# A nanobody against the helical face of ClpS

The surface covered by this nanobody is a helical stretch and a neighboring strand of ClpS, the ATP-dependent Clp protease adaptor from an Armatimonadota bacterium. All structures and binding outcomes described here are computed predictions, and none comes from an assay.

Target sequence: MSVAEMRTGTATDERQDTGTDAGLTLPRKVVLHNCSCHTFQQVIVALVKSLNMSTDQAEQLAWMVHLTGAAVVYEGDVERCELIASQIEAWAGPGSTGLPLKVTVEE

Starting nanobody: QVQLQESGGGLVQAGGSLRLSCAASGSVSSLKNVGWYRQAPGKQREFVAISHGEKTKYAGSVKGRFTISRDNAKNTVYLQMNSLEPEDTAVYYCNVLQNLVLYWGQGTQVTVSA

The predicted pose of the binder on its target:
């Protein structure tokens, strides 16, 4: 198992260059963490809008987060994971404390 | 692909008990995230119970009366339903979340008469 280091820069297409060498990259995971700061419905909407999943699937994942403290909601390349994590935070909005929904990108 | 088949539904008097079974077949790797939902006539499908590993959660209306369990050797999920009330009348569906894909069974009818 190896990890390919992804590089970022200011060029217009640099993220596109890294997807194919050796065909092996370590997938990243978007992990949603439990909090009491957002309603169940806010979490479901965020998942549906960000991942285009069914409301049934989003509800099942929200229950899993509630039960276990965290759940993987997406797996893929780092660029896609970072985009999805950002979208989840944006769609969920601030919680009751004013803080965003906790979403991480992990190995 | 995972296929799910519920069984064990039927007609029962109020106060009675039923045990629903949900047999999983096909490409089953584990039964880690499993759930039961129900849909009464004219209503939206609603949550009943969910299990992940050894942790469980129940809808308030069934807590203390219903118990979700599983037998991993048989790839089967169960819902033990005690102290049934007419309001429990519905089609009951099991589901399994595996590799970020949610699979549903076809449902089994439970009818609780007064």
């Amino acid at each position: 198992m190896s990890v390919a280091e992804m590089r970022t820069g200011t060029a217009t297409d640099e993220r596109q260059d890294t997807g194919t060498d050796a065909g092996l990259t370590l997938p990243r995971k978007v992990v949603l963490h439990n909090c009491s700061c957002h309603t169940f419905q806010q979490v479901i909407v965020a998942l549906v809008k960000s991942l285009n999943m069914s409301t049934d699937q989003a509800e099942q994942l929200a229950w899993m987060v509630h039960l276990t403290g965290a759940a993987v909601v997406y797996e893929g390349d780092v660029e896609r994971c970072e985009l999805i994590a950002s979208q989840i935070e944006a769609w969920a909005g601030p919680g009751s404390t004013g803080l965003p929904l906790k979403v991480t990108v992990e190995e | 692909q995972v296929q799910l088949q519920e069984s064990g539904g039927g007609l029962v008097q109020a106060g009675g008990s039923l045990r629903l079974s949900c047999a999983a077949s096909g490409s089953v790797s584990s039964l880690k995230n499993v759930g039961w939902y129900r849909q009464a006539p004219g209503k939206q499908r609603e949550f009943v119970a969910i299990s992940h590993g050894e942790k469980t959660k129940y809808a308030g209306s069934v807590k203390g009366r219903f118990t979700i369990s599983r037998d991993n050797a048989k790839n089967t999920v169960y819902l033990q339903m005690n102290s049934l009330e007419p309001e429990d009348t519905a089609v009951y569906y099991c589901n399994v979340l595996q590799n970020l894909v949610l699979y549903w069974g076809q449902g089994t009818q439970v009818t609780v008469s007064a």

Numbering runs sequentially along each chain and follows no antibody scheme. The target's helix presents acidic Asp56 and Glu59, polar Gln57 and Gln60, and a largely nonpolar stretch of Leu61, Trp63, Met64, Leu67 and Thr68. The strand adds Val73 and Tyr74. The binder meets this surface with all three CDR loops and with framework residues Tyr37, Arg45, Phe47 and Trp104.

Each candidate makes one substitution in the running best, initially the starting nanobody, and is compared with it.

## 1. Leu100Asn

The binder's Leu100, in CDR3, packs against target Val73 and Tyr74, while its backbone hydrogen-bonds to Gln57. With Leu100Asn, predicted affinity falls sharply. No reliable pose emerges, but a small amide is probably a poor replacement for leucine against these nonpolar groups.

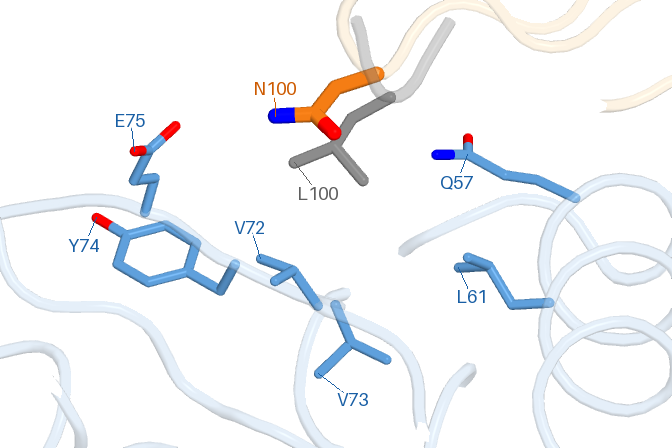
Leu100Asn laid onto the earlier pose, with the old side chain gray, the new one orange, and target residues including Gln57, Val73 and Tyr74 blue. In every panel, a dashed line is a polar contact in that particular model; some don't hold up in repeat predictions, and the text doesn't count them.

## 2. His52Tyr

In CDR2, His52 rests on target Met64 and Thr68. The His52Tyr variant's modelled binding falls far short of the running best. Its placement is uncertain, and the longer aromatic side chain may simply not fit against the helix.

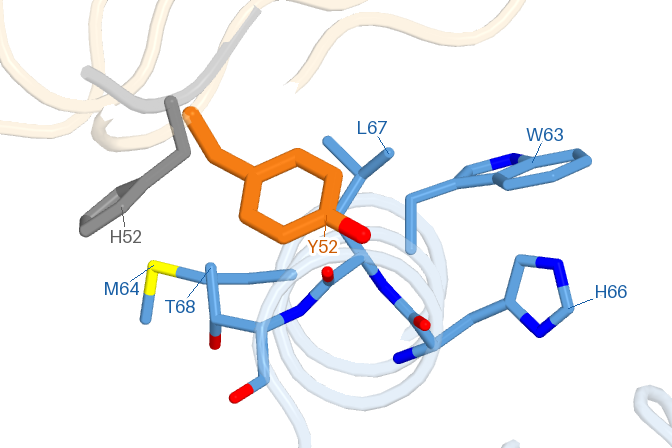
His52Tyr laid onto the earlier pose, near target Met64, Leu67 and Thr68.

## 3. Ile50Gln

Ile50, also in CDR2, lies against target Gln60, Trp63 and Leu67. Put simply, Ile50Gln is expected to make the binder stick much less tightly. The complex cannot be modelled with confidence. Covering tryptophan and leucine with an amide plausibly costs hydration without restoring the lost hydrophobic packing.

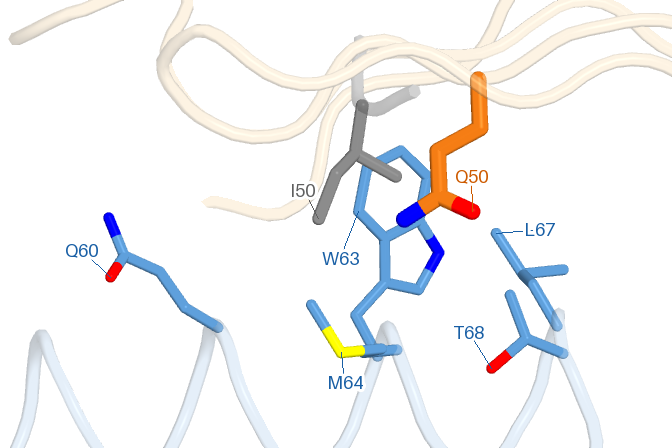
Ile50Gln with target Gln60, Trp63 and Leu67.

## 4. Gly35Ser

Gly35, in CDR1, only grazes target Gln60. In the computational screen, Gly35Ser is predicted to leave binding about unchanged. The serine adds a hydrogen bond to Gln60, perhaps gaining no more than it pays to shed water. Glycine stays in the running best.

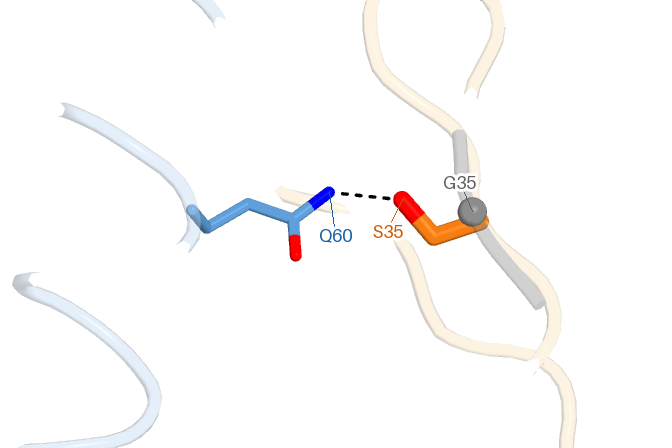
Gly35Ser beside target Gln60.

## 5. Asn95Leu

Asn95, at the base of CDR3, hydrogen-bonds to target Gln60. With Asn95Leu, computed affinity drops steeply, and no dependable pose remains. Leucine cannot hydrogen-bond through its side chain and is also bulkier, so either lost polarity or crowding could be responsible.

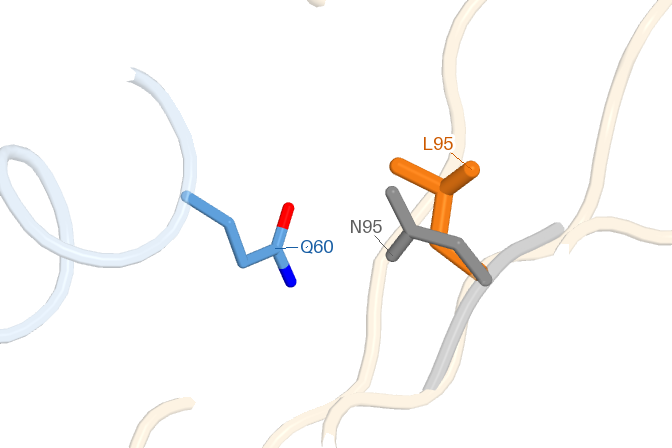
Asn95Leu laid onto the earlier pose, beside target Gln60.

## 6. Gly35Phe

This substitution puts an aromatic ring where the binder's glycine just brushes target Gln60. The Gly35Phe variant is predicted to underperform the running best by a wide margin. Its docking is unresolved, but a space that accepts serine is probably too small for a phenyl group.

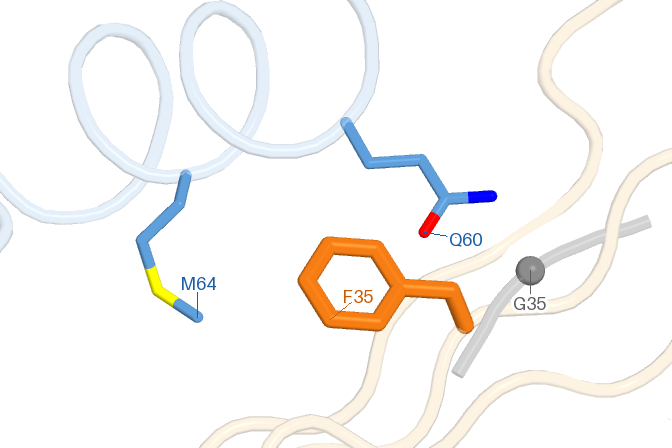
Gly35Phe with target Gln60 and Met64.

## 7. Leu102Asn

Leu102, in CDR3, lies across target Asp56, Gln57 and Gln60. Leu102Asn is expected to loosen the binder's hold greatly, and it yields no trustworthy pose. Although these neighbors are polar, their side chains contain nonpolar methylene groups, which leucine may cover better than asparagine can.

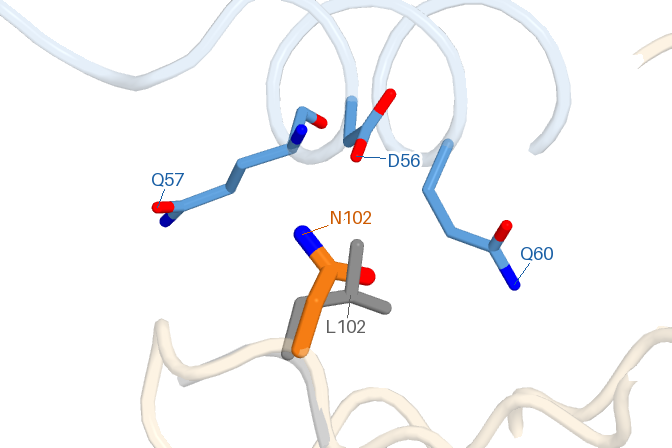
Leu102Asn laid onto the earlier pose, near target Asp56, Gln57 and Gln60.

## 8. Leu97Val

The CDR3 residue Leu97 contacts target Gln60 and Leu61. The calculations predict that Leu97Val weakens binding severely, leaving the binder's position in doubt. Valine is still hydrophobic, but it is shorter and branches next to the backbone, so reach and shape appear to matter here.

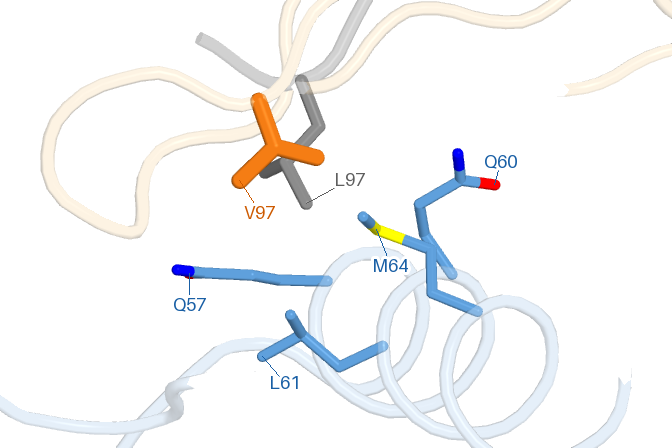
Leu97Val with target Gln57, Gln60, Leu61 and Met64.

## 9. Lys55Ser

Lys55, in CDR2, leans on target Leu67 and Thr68. With Lys55Ser, predicted affinity falls. Serine keeps the contact with Leu67 but no longer reaches Thr68, suggesting that lysine's long hydrocarbon stem provides useful packing.

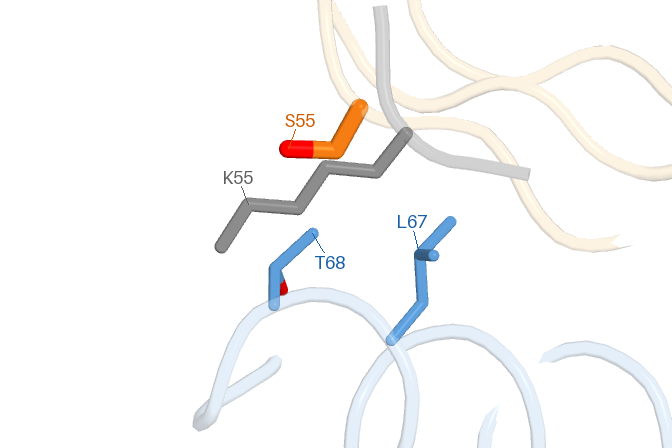
Lys55Ser with target Leu67 and Thr68.

## 10. Gly35Val

Here a branched side chain replaces the glycine that skims target Gln60. The Gly35Val variant's computed binding trails the running best.

Valine packs against Gln60, but the binder's Tyr37 and Asn95 lose their hydrogen bonds to that residue, and Leu100 loses contact with target Tyr74. The new contact apparently displaces more useful ones. Taken with serine and phenylalanine, this points to a position where the penalty grows with bulk.

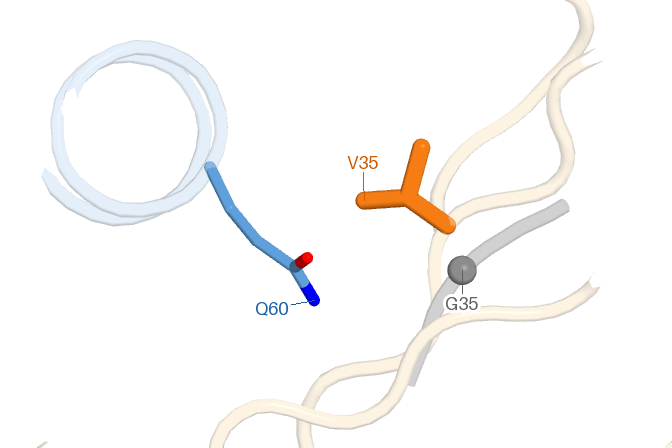
Gly35Val beside target Gln60.

## 11. Leu100Lys

Lysine replaces the CDR3 leucine that touches target Val73 and Tyr74 and bonds through its backbone to Gln57. Put simply, Leu100Lys is predicted to make the binder stick far less tightly. No convincing pose is found. Lysine has length, but its charged, unbranched chain probably cannot reproduce leucine's compact nonpolar contact.

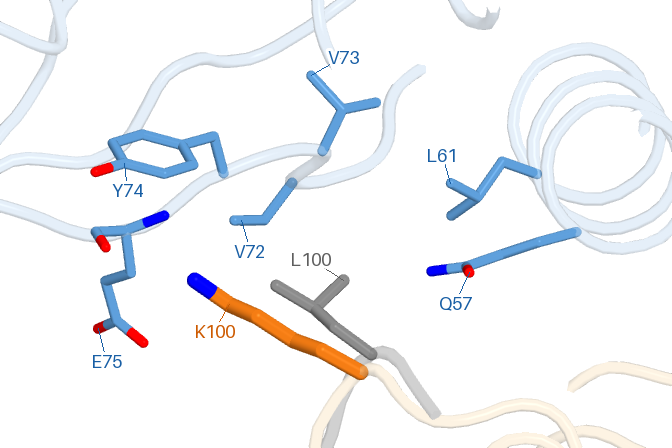
Leu100Lys laid onto the earlier pose, near target Gln57, Val73 and Tyr74.

## 12. His52Thr

Threonine replaces the CDR2 histidine that lies on target Met64 and Thr68. In the computational screen, His52Thr is predicted to strengthen binding, and this candidate becomes the running best.

Thr52 keeps both contacts and adds Leu67, while the binder's Asn33 now packs against target Gln60. A compact side chain may let the loop settle more closely onto the helix, which would also explain the difficulty with tyrosine.

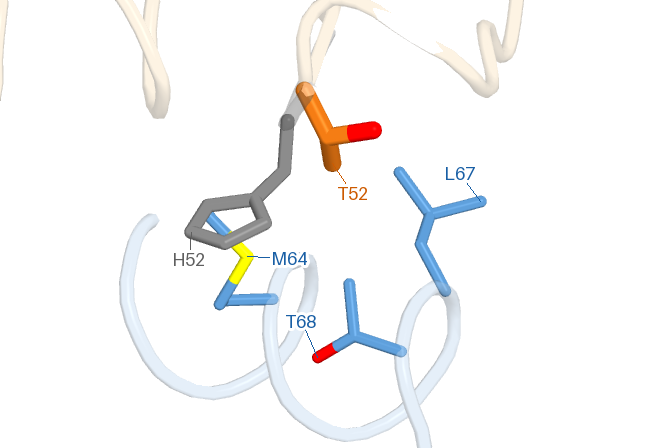
His52Thr with target Met64, Leu67 and Thr68.

## 13. Leu102Pro

In the design now carrying Thr52, proline replaces the leucine that covers target Asp56, Gln57 and Gln60. With Leu102Pro, modelled affinity falls a long way, and the pose becomes unreliable. Proline lacks leucine's reach and constrains the backbone, so it may disturb both the packing and the shape of CDR3.

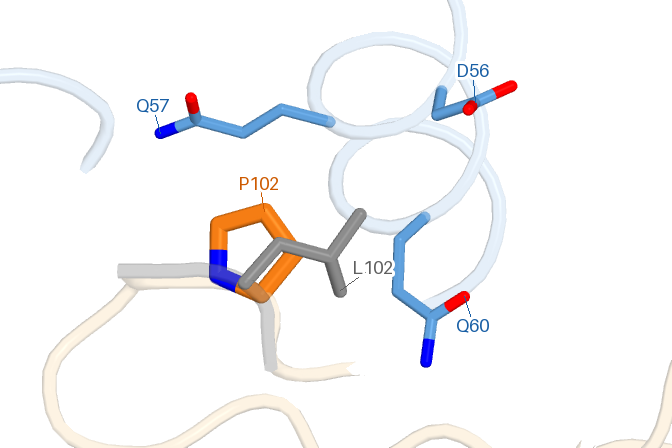
Leu102Pro laid onto the earlier pose, near target Asp56, Gln57 and Gln60.

## 14. Leu100Ala

Alanine trims the binder's Leu100, which meets target Val73, Tyr74 and Gln57, to a methyl group. The Leu100Ala variant is predicted to bind much more weakly than the running best, with no well-defined pose. Asparagine, lysine and alanine can all offer the backbone hydrogen bond, so their shared deficit is probably the loss of a sizeable nonpolar side chain against the strand.

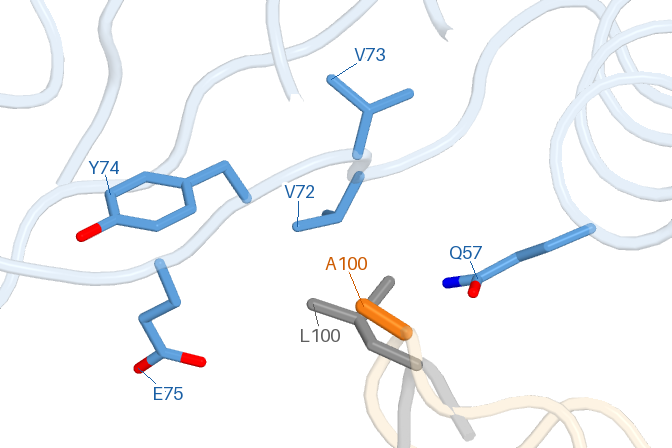
Leu100Ala with target Gln57, Val73 and Tyr74.

## 15. Lys57Ile

The binder's Lys57, in CDR2, lies along target Trp63 and Leu67. Lys57Ile is expected to make the binder hold on far less tightly.

Isoleucine touches the same residues. Elsewhere, binder Leu100 gains contact with target Val72, while Asn33 loses its packing on Gln60 and Tyr37 its packing on Glu59. These shifts do not readily explain so large a decline.

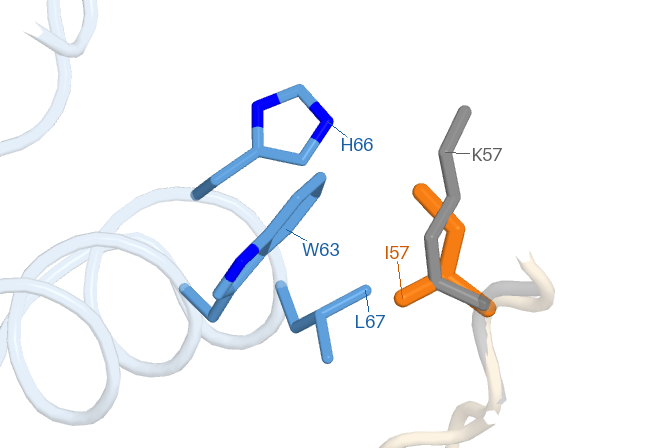
Lys57Ile with target Trp63, His66 and Leu67.

## 16. Leu102Asp

This substitution puts a negative charge in place of the leucine next to target Asp56, Gln57 and Gln60. The calculations predict that Leu102Asp weakens binding.

The binder adopts a different pose, in which Asp102 hydrogen-bonds to target Tyr74 and forms a salt bridge with Arg80. Lost packing and repulsion from Asp56 may disfavor the original arrangement, and the new polar contacts do not appear to compensate.

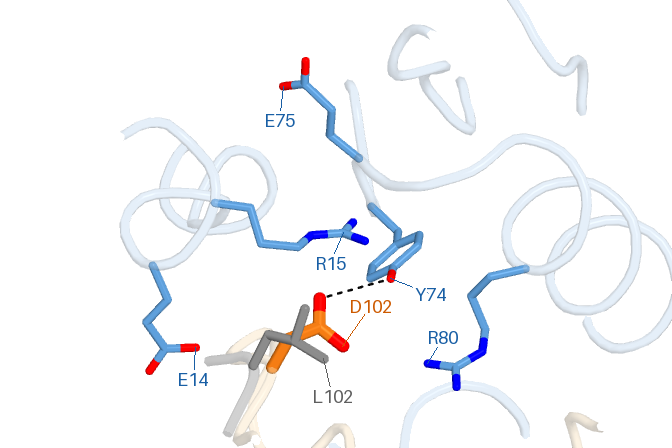
Leu102Asp with the old binder laid onto the new pose, near target Tyr74 and Arg80.

## 17. Leu102Phe

Phenylalanine offers a larger hydrophobic group where Leu102 meets target Asp56, Gln57 and Gln60. With Leu102Phe, predicted affinity drops markedly, and the binder cannot be placed with assurance. Since asparagine, proline and aspartate also fare worse, the site seems to need leucine's size and shape as well as its nonpolar character.

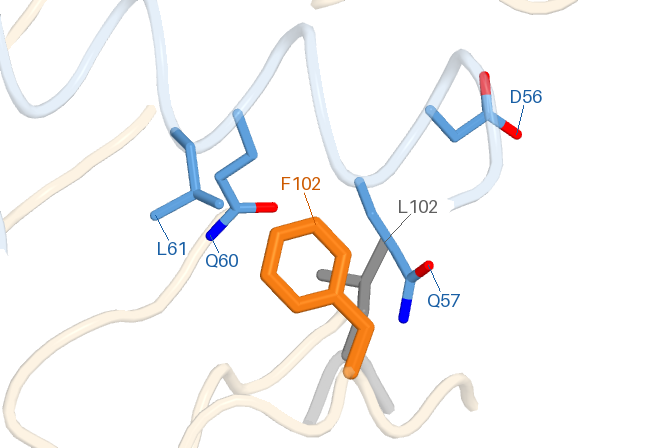
Leu102Phe with target Asp56, Gln57, Gln60 and Leu61.

## 18. Thr52Arg

The binder's Thr52 sits against target Met64, Leu67 and Thr68. The Thr52Arg variant's modelled binding lags far behind the running best, and no secure pose results. Like tyrosine, arginine is probably too large, and it also brings a charge to an uncharged patch.

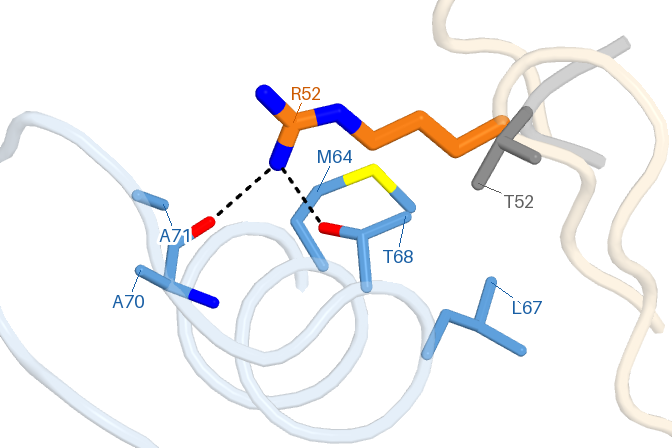
Thr52Arg with target Met64, Leu67 and Thr68.

## 19. Asn33Leu

Asn33, in CDR1, hydrogen-bonds to target Gln60 and packs against both Gln60 and Met64. Put simply, Asn33Leu is predicted to make the binder stick more tightly, and it is carried forward.

Leucine gives up the hydrogen bond but keeps both packing contacts. Binder Tyr37 gains a hydrogen bond to target Glu59 and packing against Gln60, while Asn95 loses its bond to Gln60 and Lys57 its contact with Leu67. Better nonpolar cover of Met64 and the adjustment at Tyr37 plausibly outweigh the losses. The Asn95 hydrogen bond thus looks dispensable in this setting, so its loss alone may not explain Asn95Leu.

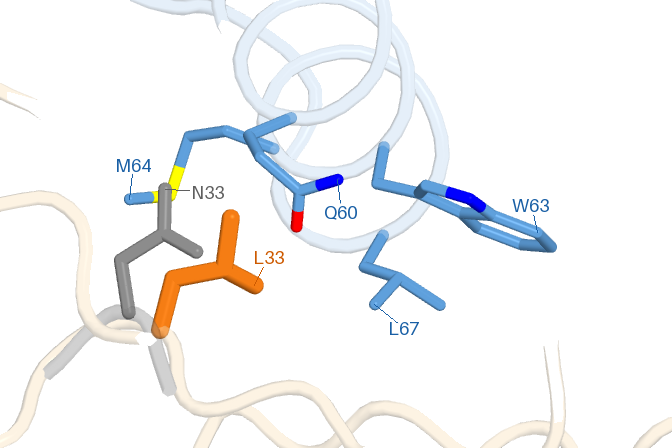
Asn33Leu with target Gln60, Trp63, Met64 and Leu67.

## What this surface asks of a binder

The best design overall combines His52Thr and Asn33Leu. It is predicted to bind far better than the starting nanobody, and its interface is modelled with confidence.

Final nanobody: QVQLQESGGGLVQAGGSLRLSCAASGSVSSLKLVGWYRQAPGKQREFVAISTGEKTKYAGSVKGRFTISRDNAKNTVYLQMNSLEPEDTAVYYCNVLQNLVLYWGQGTQVTVSA

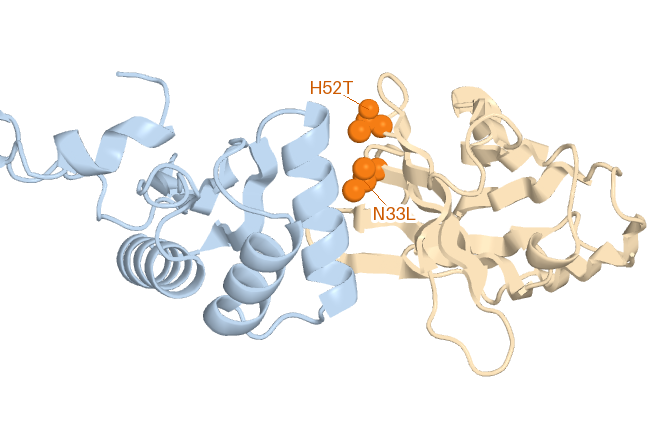
The final complex, with the target pale blue, the binder pale orange, and the substituted side chains Leu33 and Thr52 as orange spheres.

The predictions favor closely fitted aliphatic side chains along the helix and strand. In CDR3, binder Leu97 covers target Gln60 and Leu61, Leu100 covers Val73 and Tyr74, and Leu102 covers Asp56 and Gln60. No replacement tried matches leucine at these positions. Leucine is also preferred at binder position 33, against Met64, and isoleucine at 50, against Trp63.

Near target Leu67 and Thr68, the models favor compact threonine at binder position 52 and the reach of lysine at 55. They also favor keeping Lys57 and Asn95, for less certain reasons. Position 35, facing Gln60, accommodates glycine or serine.

The framework completes the interface, although no candidate tests these residues. Binder Tyr37 hydrogen-bonds to target Glu59 and Gln60, Arg45 forms a salt bridge with Asp56, Phe47 rests on Trp63, and Trp104 on Asp56.

The predictions argue against bulk at binder positions 35 and 52, against shorter side chains at 97 and 100, and against polar or charged replacements at 50, 100 and 102. They favor a good overall fit over any added hydrogen bond, salt bridge or hydrophobic group taken by itself.